# Designing a minibinder against PhnG

The target is protein PhnG from Bacteroidota, possibly a single domain of it. Its binding site spans helices, strands and loops, and mixes nonpolar side chains with acidic and other polar ones.

Target sequence: MQDQDYILCECELQLLEAFVVTLETTVEVQLVKQPALCMTMIQAEDSVEFQPFYLGEALTTECELLVNGTRGIGICLGDEPVRAYCIAFIDAYSQLSDVPMQPVADFLSQQAAIIEHNAKIENDLILRTKVDFKLMEQD

Starting binder, 75 residues: QSRFARALRLGLLQAKSATGDDELVAEILREAREIHPNLDEEADDEVVEQVAEVFRELLPDNDEAAEQFLYIFNN

Backbone model:
Amino acid sequence: MQDQDYILCECELQLLEAFVVTLETTVEVQLVKQPALCMTMIQAEDSVEFQPFYLGEALTTECELLVNGTRGIGICLGDEPVRAYCIAFIDAYSQLSDVPMQPVADFLSQQAAIIEHNAKIENDLILRTKVDFKLMEQD
Amino acid sequence: QSRFARALRLGLLQAKSATGDDELVAEILREAREIHPNLDEEADDEVVEQVAEVFRELLPDNDEAAEQFLYIFNN
């Protein structure tokens, strides 16, 4: 299923930032950990033996903040401090109980539709079949 | 929104988060606007460095806001 983290990592940054700016005026934001690069080790487990092994390292950008005192965390691949901030903001904002959620739902729905449309346009450029991945994951 | 305005806004947010001092944040903004009056215009590297020095001078105990301003501007 498409979820918030996937959509926010994939959407166009200018649209994401413009949306977040519209919400910022209605709440109070406090940075706890400003956006910063992190090196994250990629660890996997063998489902048969439950032994960890390392696949490599990934560069991520991470941000932690409070929106009206509620904690949000943003993590994205690469060196994208503004995207990490925006993800953290929406993570905190979406947990609030006294703010309108319809604008967030509308933004996510719009961005999911754009992402799906662009993926269909790029389908001919993908050298691998999506059917093979889907069949391998289903029972 | 220009790269300069974005970087300034997030640098000011860091300064506010670190100090809780709205008057200090307003002074940083005021001095930044004296250096670069039209916030919507992109700034060249010399202007950006002068604004980073405003953060350093007004926050002498904490380089994080100046460093965030520069980091955001360059990304």
């Amino acid at each position: 299923m498409q979820d918030q983290d996937y959509i926010l990592c994939e959407c166009e940054l200018q649209l994401l930032e413009a949306f977040v700016v519209t919400l910022e005026t209605t709440v109070e934001v406090q940075l706890v950990k400003q956006p910063a690069l992190c090196m994250t080790m990629i660890q996997a487990e063998d489902s048969v033996e439950f032994q960890p092994f390392y696949l490599g390292e990934a560069l991520t950008t991470e941000c932690e903040l409070l929106v009206n005192g509620t904690r949000g965390i943003g993590i994205c691949l690469g060196d994208e401090p503004v995207r990490a901030y925006c993800i953290a903001f929406i993570d905190a904002y979406s947990q609030l109980s006294d703010v309108p959620m319809q604008p967030v739902a509308d933004f996510l729905s719009q961005q999911a539709a754009i992402i799906e449309h662009n993926a269909k346009i790029e389908n001919d450029l993908i050298l691998r079949t999506k059917v093979d991945f889907k069949l391998m994951e289903q029972d | 929104q220009s790269r300069f305005a974005r970087a300034l806004r997030l640098g000011l947010l860091q300064a506010k988060s670190a100090t809780g001092d709205d008057e200090l944040v307003a002074e940083i903004l005021r001095e930044a606007r004296e250096i670069h009056p039209n916030l919507d215009e992109e700034a060249d590297d010399e202007v950006v460095e002068q604004v980073a020095e405003v953060f350093r001078e007004l926050l002498p105990d904490n380089d994080e806001a100046a460093e965030q301003f520069l980091y955001i501007f360059n990304n």

The binder meets the site mainly through helices 1 and 4. All structures and binding effects described here come from computation, not from experiment. Each variant is made from, and compared with, the best design so far, called the parent sequence.

## 1. Leucine 13 to aspartate

Binder Leu13, in helix 1, rests against target Val29, Leu31 and Tyr85. Is aspartate here predicted to harm or help the complex?

It is predicted to do great harm. No reliable binding pose emerges, probably because burying a charge in this nonpolar patch is costly. Leu13 stays.

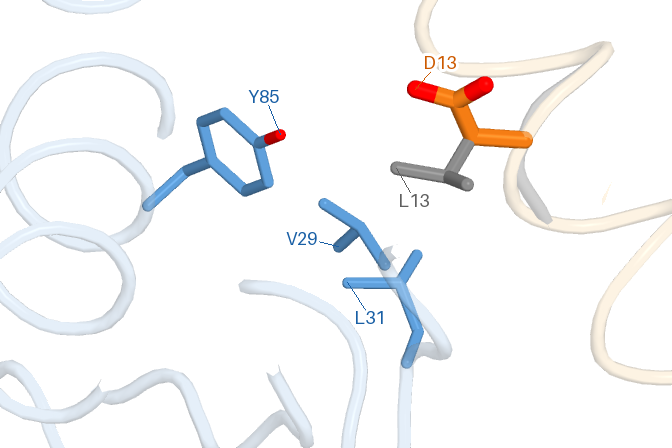
Leucine 13 to aspartate, overlaid on the parent's pose, with the old side chain gray, the new one orange, and target Val29, Leu31 and Tyr85 blue. Each close-up shows one of several predicted models, with close polar atoms joined by dashes; the description keeps to bonds found in a majority of the models.

## 2. Asparagine 75 to leucine

Asn75, the binder's last residue, touches target Pro81. What is the verdict on leucine: a help, a hindrance, or neither?

A major hindrance to predicted binding. The binder's placement becomes uncertain. An exposed chain end may prefer a polar residue, though this hardly explains so large an effect. Asn75 is kept.

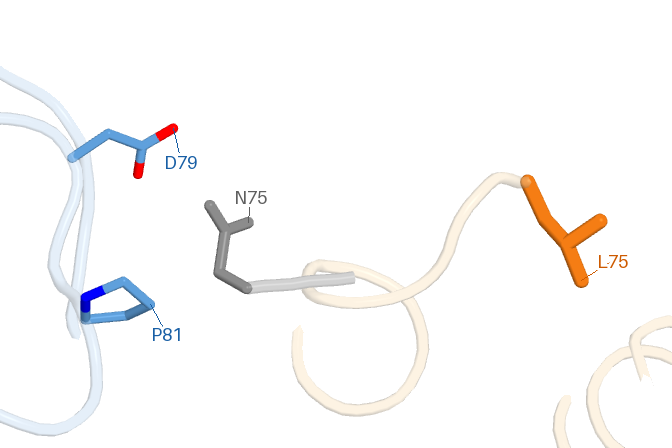
Asparagine 75 to leucine, overlaid on the parent's pose beside target Asp79 and Pro81.

## 3. Arginine 33 to glutamate and histidine 36 to asparagine

Binder Arg33, in helix 2, and His36, in a loop, make no lasting contact with the target. How does binding shift, if at all, with both mutations?

Predicted binding shifts upward. Neither new residue engages the target, so contacts do not explain the gain, and neither mutation can be credited alone. Both enter the parent sequence.

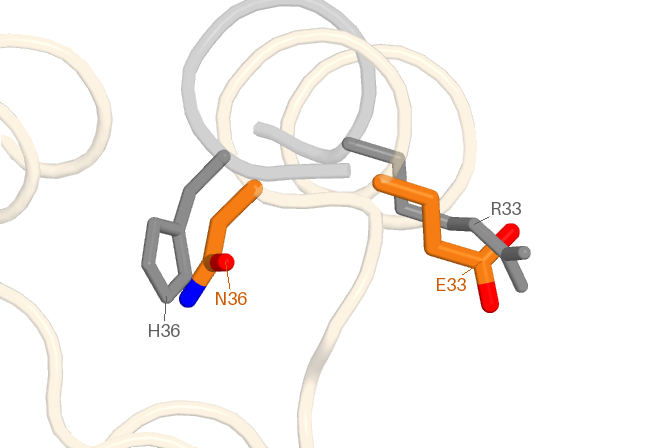
Arginine 33 to glutamate and histidine 36 to asparagine, with no target residue near enough to draw.

## 4. Arginine 6 to glutamine

Binder Arg6, in helix 1, lies against target Glu17 and Val82 and forms a salt bridge with that glutamate. Briefly: glutamine and binding?

It severely impairs predicted binding, leaving no dependable pose. The likely cause is that neutral glutamine cannot supply the salt bridge. Arg6 remains.

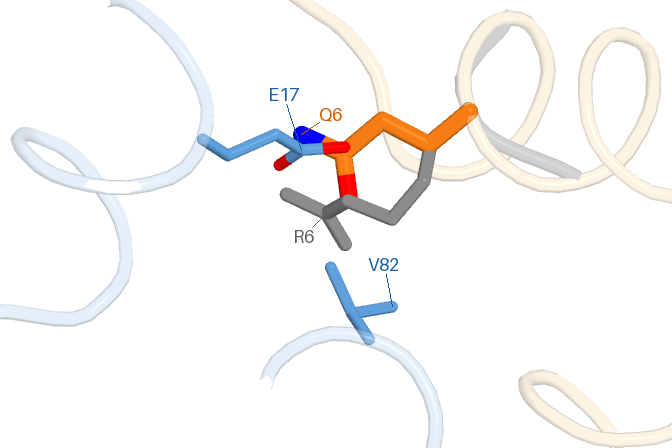
Arginine 6 to glutamine, overlaid on the parent's pose beside target Glu17 and Val82.

## 5. Glutamine 68 to valine

Binder Gln68, in helix 4, leans on target Gln34. Is the valine variant expected to bind more tightly or more loosely than the parent sequence?

More tightly, by prediction. Val68 keeps that contact, while binder Tyr71 gains target Pro35 and binder Gln14 loses target Gln34. A nonpolar side chain may sit better against this target loop. Val68 is carried forward.

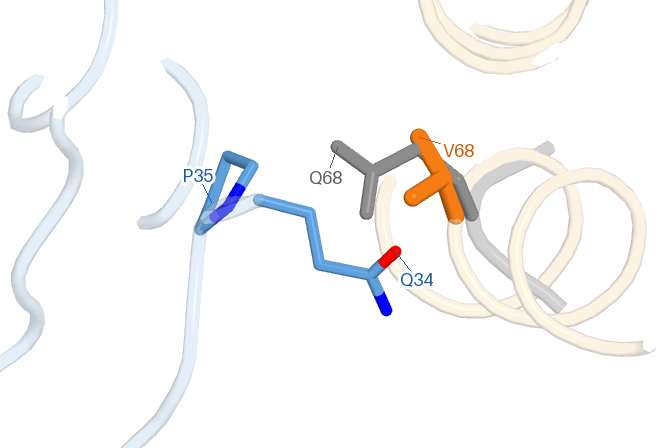
Glutamine 68 to valine, with target Gln34 and Pro35.

## 6. Tyrosine 71 to arginine

Binder Tyr71, in helix 4, contacts target Pro35, Asp79 and Pro81 and hydrogen-bonds to the aspartate. Is arginine deleterious to predicted binding?

Yes, strongly. Arg71 still touches target Pro81 and hydrogen-bonds to the backbone of Pro35, while binder Asn75 bonds to the backbone of target Asp79. These apparently cannot replace a ring that fits against prolines and a hydroxyl that reaches the aspartate. Tyr71 stays.

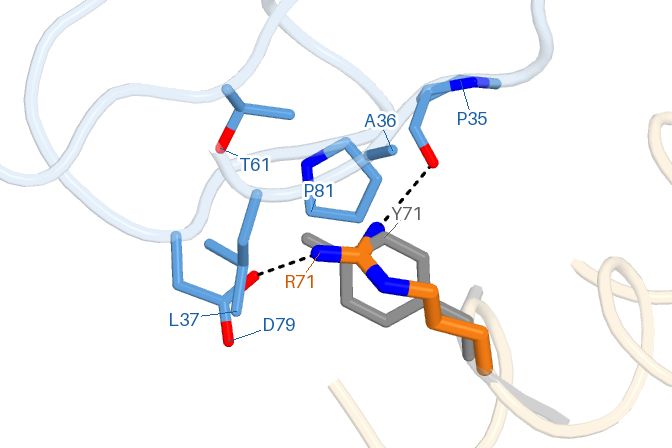
Tyrosine 71 to arginine, with target Pro35, Ala36, Leu37, Thr61, Asp79 and Pro81.

## 7. Leucine 13 to lysine

Binder Leu13 covers target Val29, Leu31 and Tyr85. Is lysine harmful or helpful to the modelled complex?

Very harmful. No convincing pose is found. Since aspartate fares similarly, the patch seems to reject charge of either sign. Leu13 is retained.

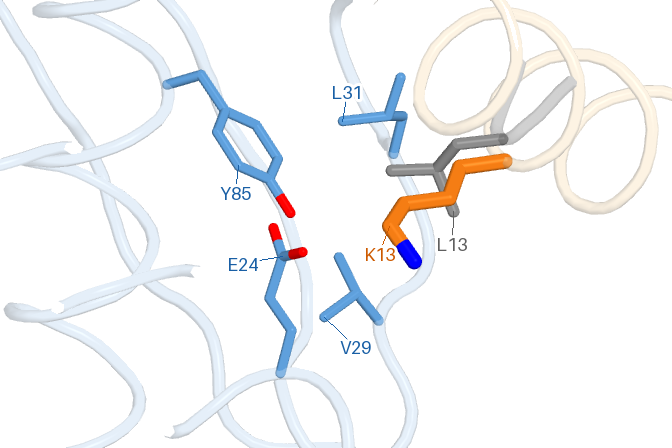
Leucine 13 to lysine, with target Glu24, Val29, Leu31 and Tyr85.

## 8. Arginine 6 to phenylalanine

Binder Arg6 pairs with target Glu17 and touches Val82. Is phenylalanine a help, a hindrance, or neither?

A hindrance to predicted binding. Phe6 meets target Glu17, Val21, Val82 and Tyr85. Binder Arg3 picks up a salt bridge to target Glu17, and binder Glu64 a backbone hydrogen bond to target Gln34. However, binder Gln14 and Ser17 lose their packing against target Leu31 and Gln30, respectively. The ring's nonpolar contacts may partly offset the lost charge, making this setback milder than glutamine's. Arg6 stays.

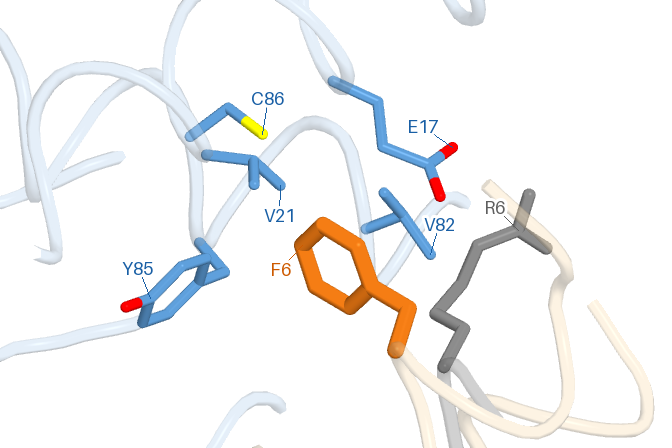
Arginine 6 to phenylalanine, with target Glu17, Val21, Val82, Tyr85 and Cys86.

## 9. Serine 17 to aspartate

Binder Ser17, in helix 1, sits against target Gln30 and Leu31 and hydrogen-bonds to the latter's backbone. Does aspartate shift binding, and which way?

Predicted binding shifts sharply downward, with no settled pose. A larger, charged side chain probably cannot reproduce serine's close hydrogen bond to the strand. Ser17 is kept.

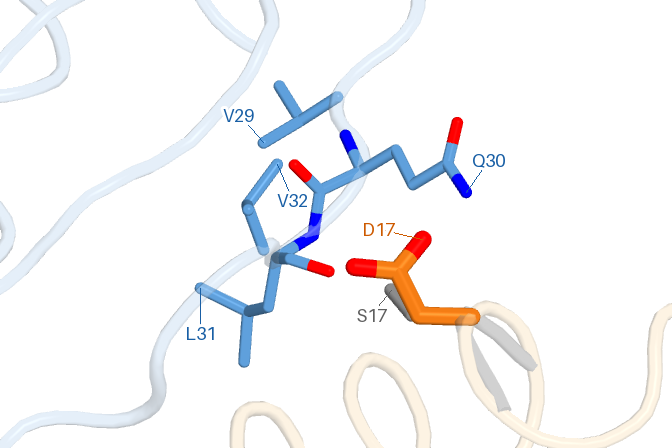
Serine 17 to aspartate, overlaid on the parent's pose beside target Val29, Gln30, Leu31 and Val32.

## 10. Glutamate 64 to aspartate

Binder Glu64, in helix 4, touches target Gln34. In brief, what does aspartate do to binding?

It has essentially no predicted effect. Asp64 keeps the charge and the contact, so the shorter reach seems to matter little. The parent sequence retains Glu64.

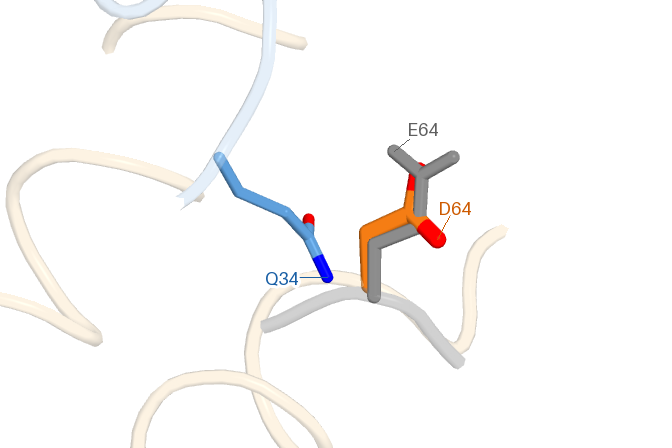
Glutamate 64 to aspartate, with target Gln34.

## 11. Valine 68 to leucine

Binder Val68 rests on target Gln34. Does the leucine variant bind more tightly or more loosely than the parent sequence?

It is predicted to bind more tightly. Leu68 reaches target Pro35 as well as Gln34. That glutamine also regains its contact with binder Gln14 and gains a backbone hydrogen bond with binder Glu64. The longer nonpolar side chain likely fills the space along the loop better. Leu68 is carried forward.

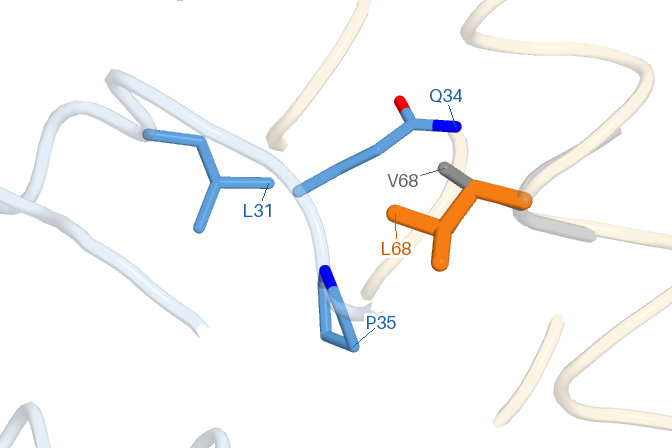
Valine 68 to leucine, with target Leu31, Gln34 and Pro35.

## 12. Glutamate 64 to leucine

Binder Glu64 now makes a backbone hydrogen bond to target Gln34. Is leucine deleterious to computed binding?

Yes, it is. Leu64 keeps the bond and adds packing against the same residue, so contacts do not account for the decline. Given that aspartate is tolerated, this position may prefer an acidic or polar residue. Glu64 remains.

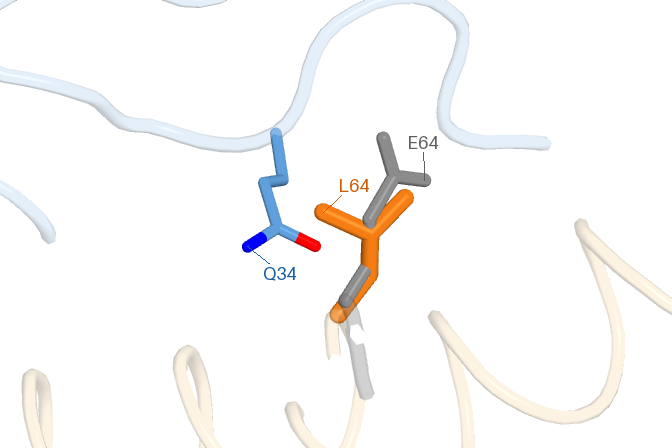
Glutamate 64 to leucine, with target Gln34.

## 13. Glutamine 14 to methionine and glutamate 67 to tyrosine

Binder Gln14, in helix 1, contacts target Leu31 and Gln34, while binder Glu67, in helix 4, only grazes the latter. Is this pair of mutations harmful or helpful?

Very harmful to predicted binding. Met14 and Tyr67 make much the same contacts as before, but the backbone hydrogen bond between binder Glu64 and target Gln34 disappears. That loss may contribute, though neither mutation can be singled out. Both are dropped.

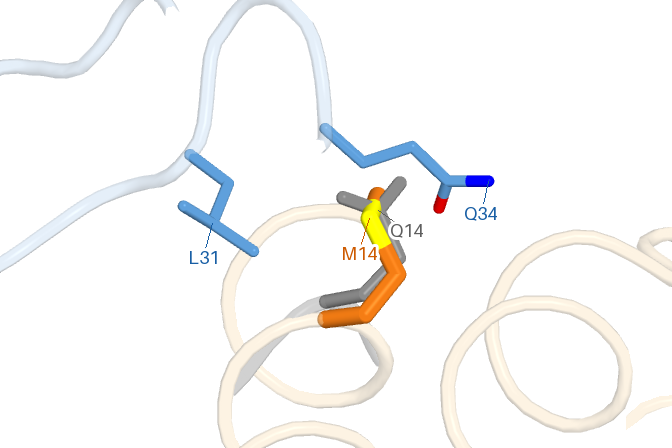
Glutamine 14 to methionine, with target Leu31 and Gln34.

## 14. Arginine 9 to tyrosine

Binder Arg9, in helix 1, forms salt bridges with target Glu17 and Glu24. What is the verdict on tyrosine: help, hindrance, or neither?

A serious hindrance to predicted binding. The variant has no trustworthy pose, probably because an uncharged ring cannot balance these acidic residues. Arg9 stays.

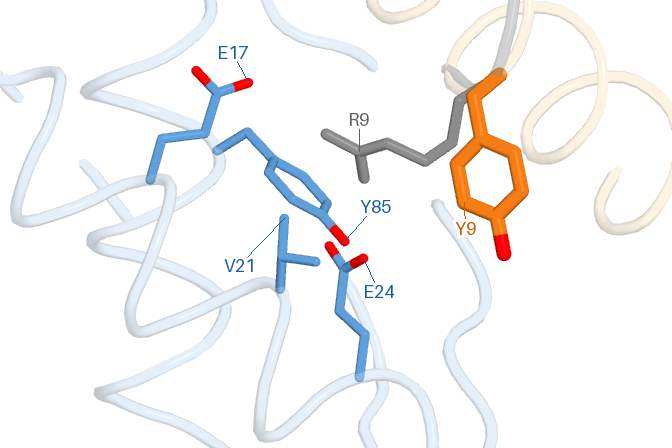
Arginine 9 to tyrosine, overlaid on the parent's pose beside target Glu17, Val21, Glu24 and Tyr85.

## 15. Leucine 10 to valine

Binder Leu10, in helix 1, presses against target Tyr85. How, if at all, does valine shift binding?

Predicted binding shifts far downward. Val10 has no persistent target contact, although binder Gln14 gains a hydrogen bond to target Gln34. Valine is presumably too short to reach the ring, and it also suits helices less well. Leu10 is retained.

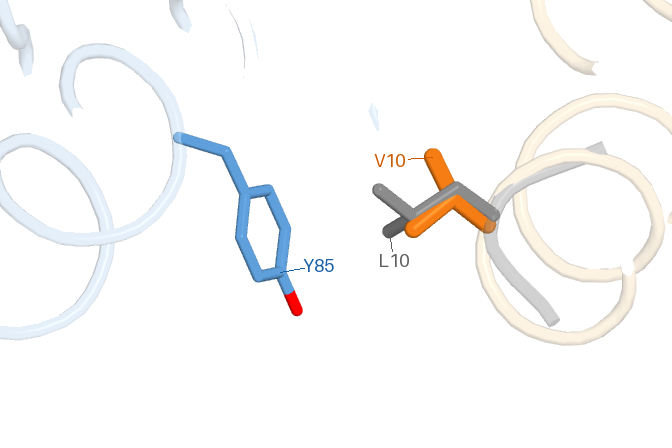
Leucine 10 to valine, with target Tyr85.

## 16. Arginine 6 to glutamate and leucine 13 to phenylalanine

Binder Arg6 engages target Glu17 and Val82, and binder Leu13 meets target Val29, Leu31 and Tyr85. Briefly: these two mutations and binding?

They greatly impair predicted binding, and no clear pose results. Glu6 may repel target Glu17, and Phe13 may crowd its patch, but their effects cannot be separated. Neither is kept.

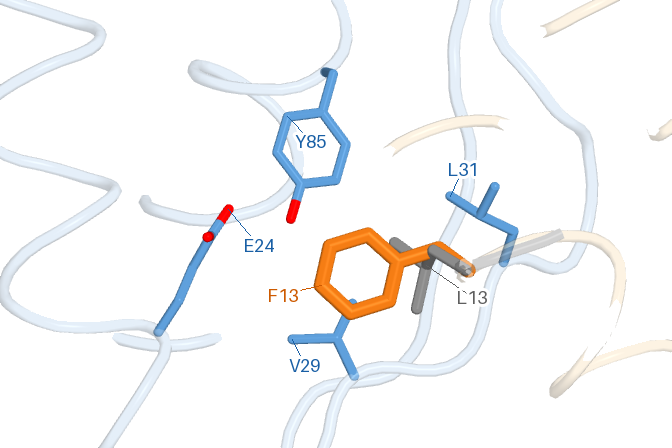
Leucine 13 to phenylalanine, overlaid on the parent's pose beside target Glu24, Val29, Leu31 and Tyr85.

## The final design

Variant 11 is the best overall, with far better predicted binding than the start. It carries arginine 33 to glutamate, histidine 36 to asparagine and glutamine 68 to leucine.

Final sequence: QSRFARALRLGLLQAKSATGDDELVAEILREAEEINPNLDEEADDEVVEQVAEVFRELLPDNDEAAELFLYIFNN

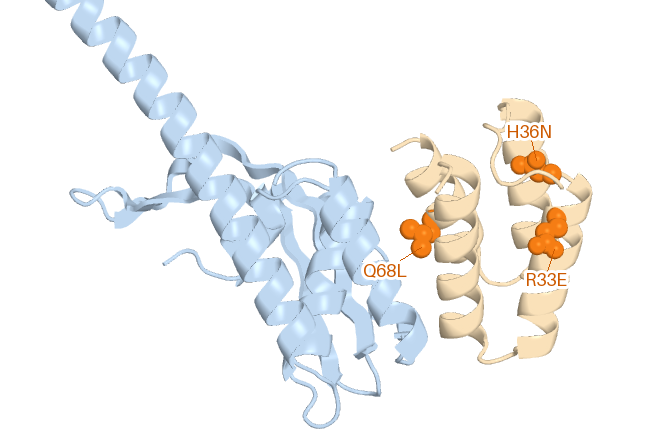
The final complex, with the target pale blue, the binder pale orange, and side chains that differ from the start as orange spheres.

## What this target wants from a binder

On binder helix 1, the predictions favor arginines at 6 and 9 facing target Glu17 and Glu24, and leucines at 10 and 13 covering the patch formed by target Val29, Leu31 and Tyr85. They also favor a small hydrogen-bonding serine at 17, against the target's strand.

On helix 4, they favor a nonpolar residue at 68, with leucine ahead of valine, and tyrosine at 71 to meet target Pro35, Asp79 and Pro81. Binder position 64 fares better acidic, and 75 as asparagine, than either does as leucine. Binder Gln14 and Ile72 also line the interface, but the first is changed only in a pair and the second is untested. Away from the site, binder Glu33 and Asn36 are favored together.

The predictions argue against charge at 13, aspartate at 17, a shorter side chain at 10, arginine at 71, and losing the positive charge at 6 or 9. Extra nonpolar contact is not enough in itself: it accompanies a predicted gain at 68 but losses at 6 and 64.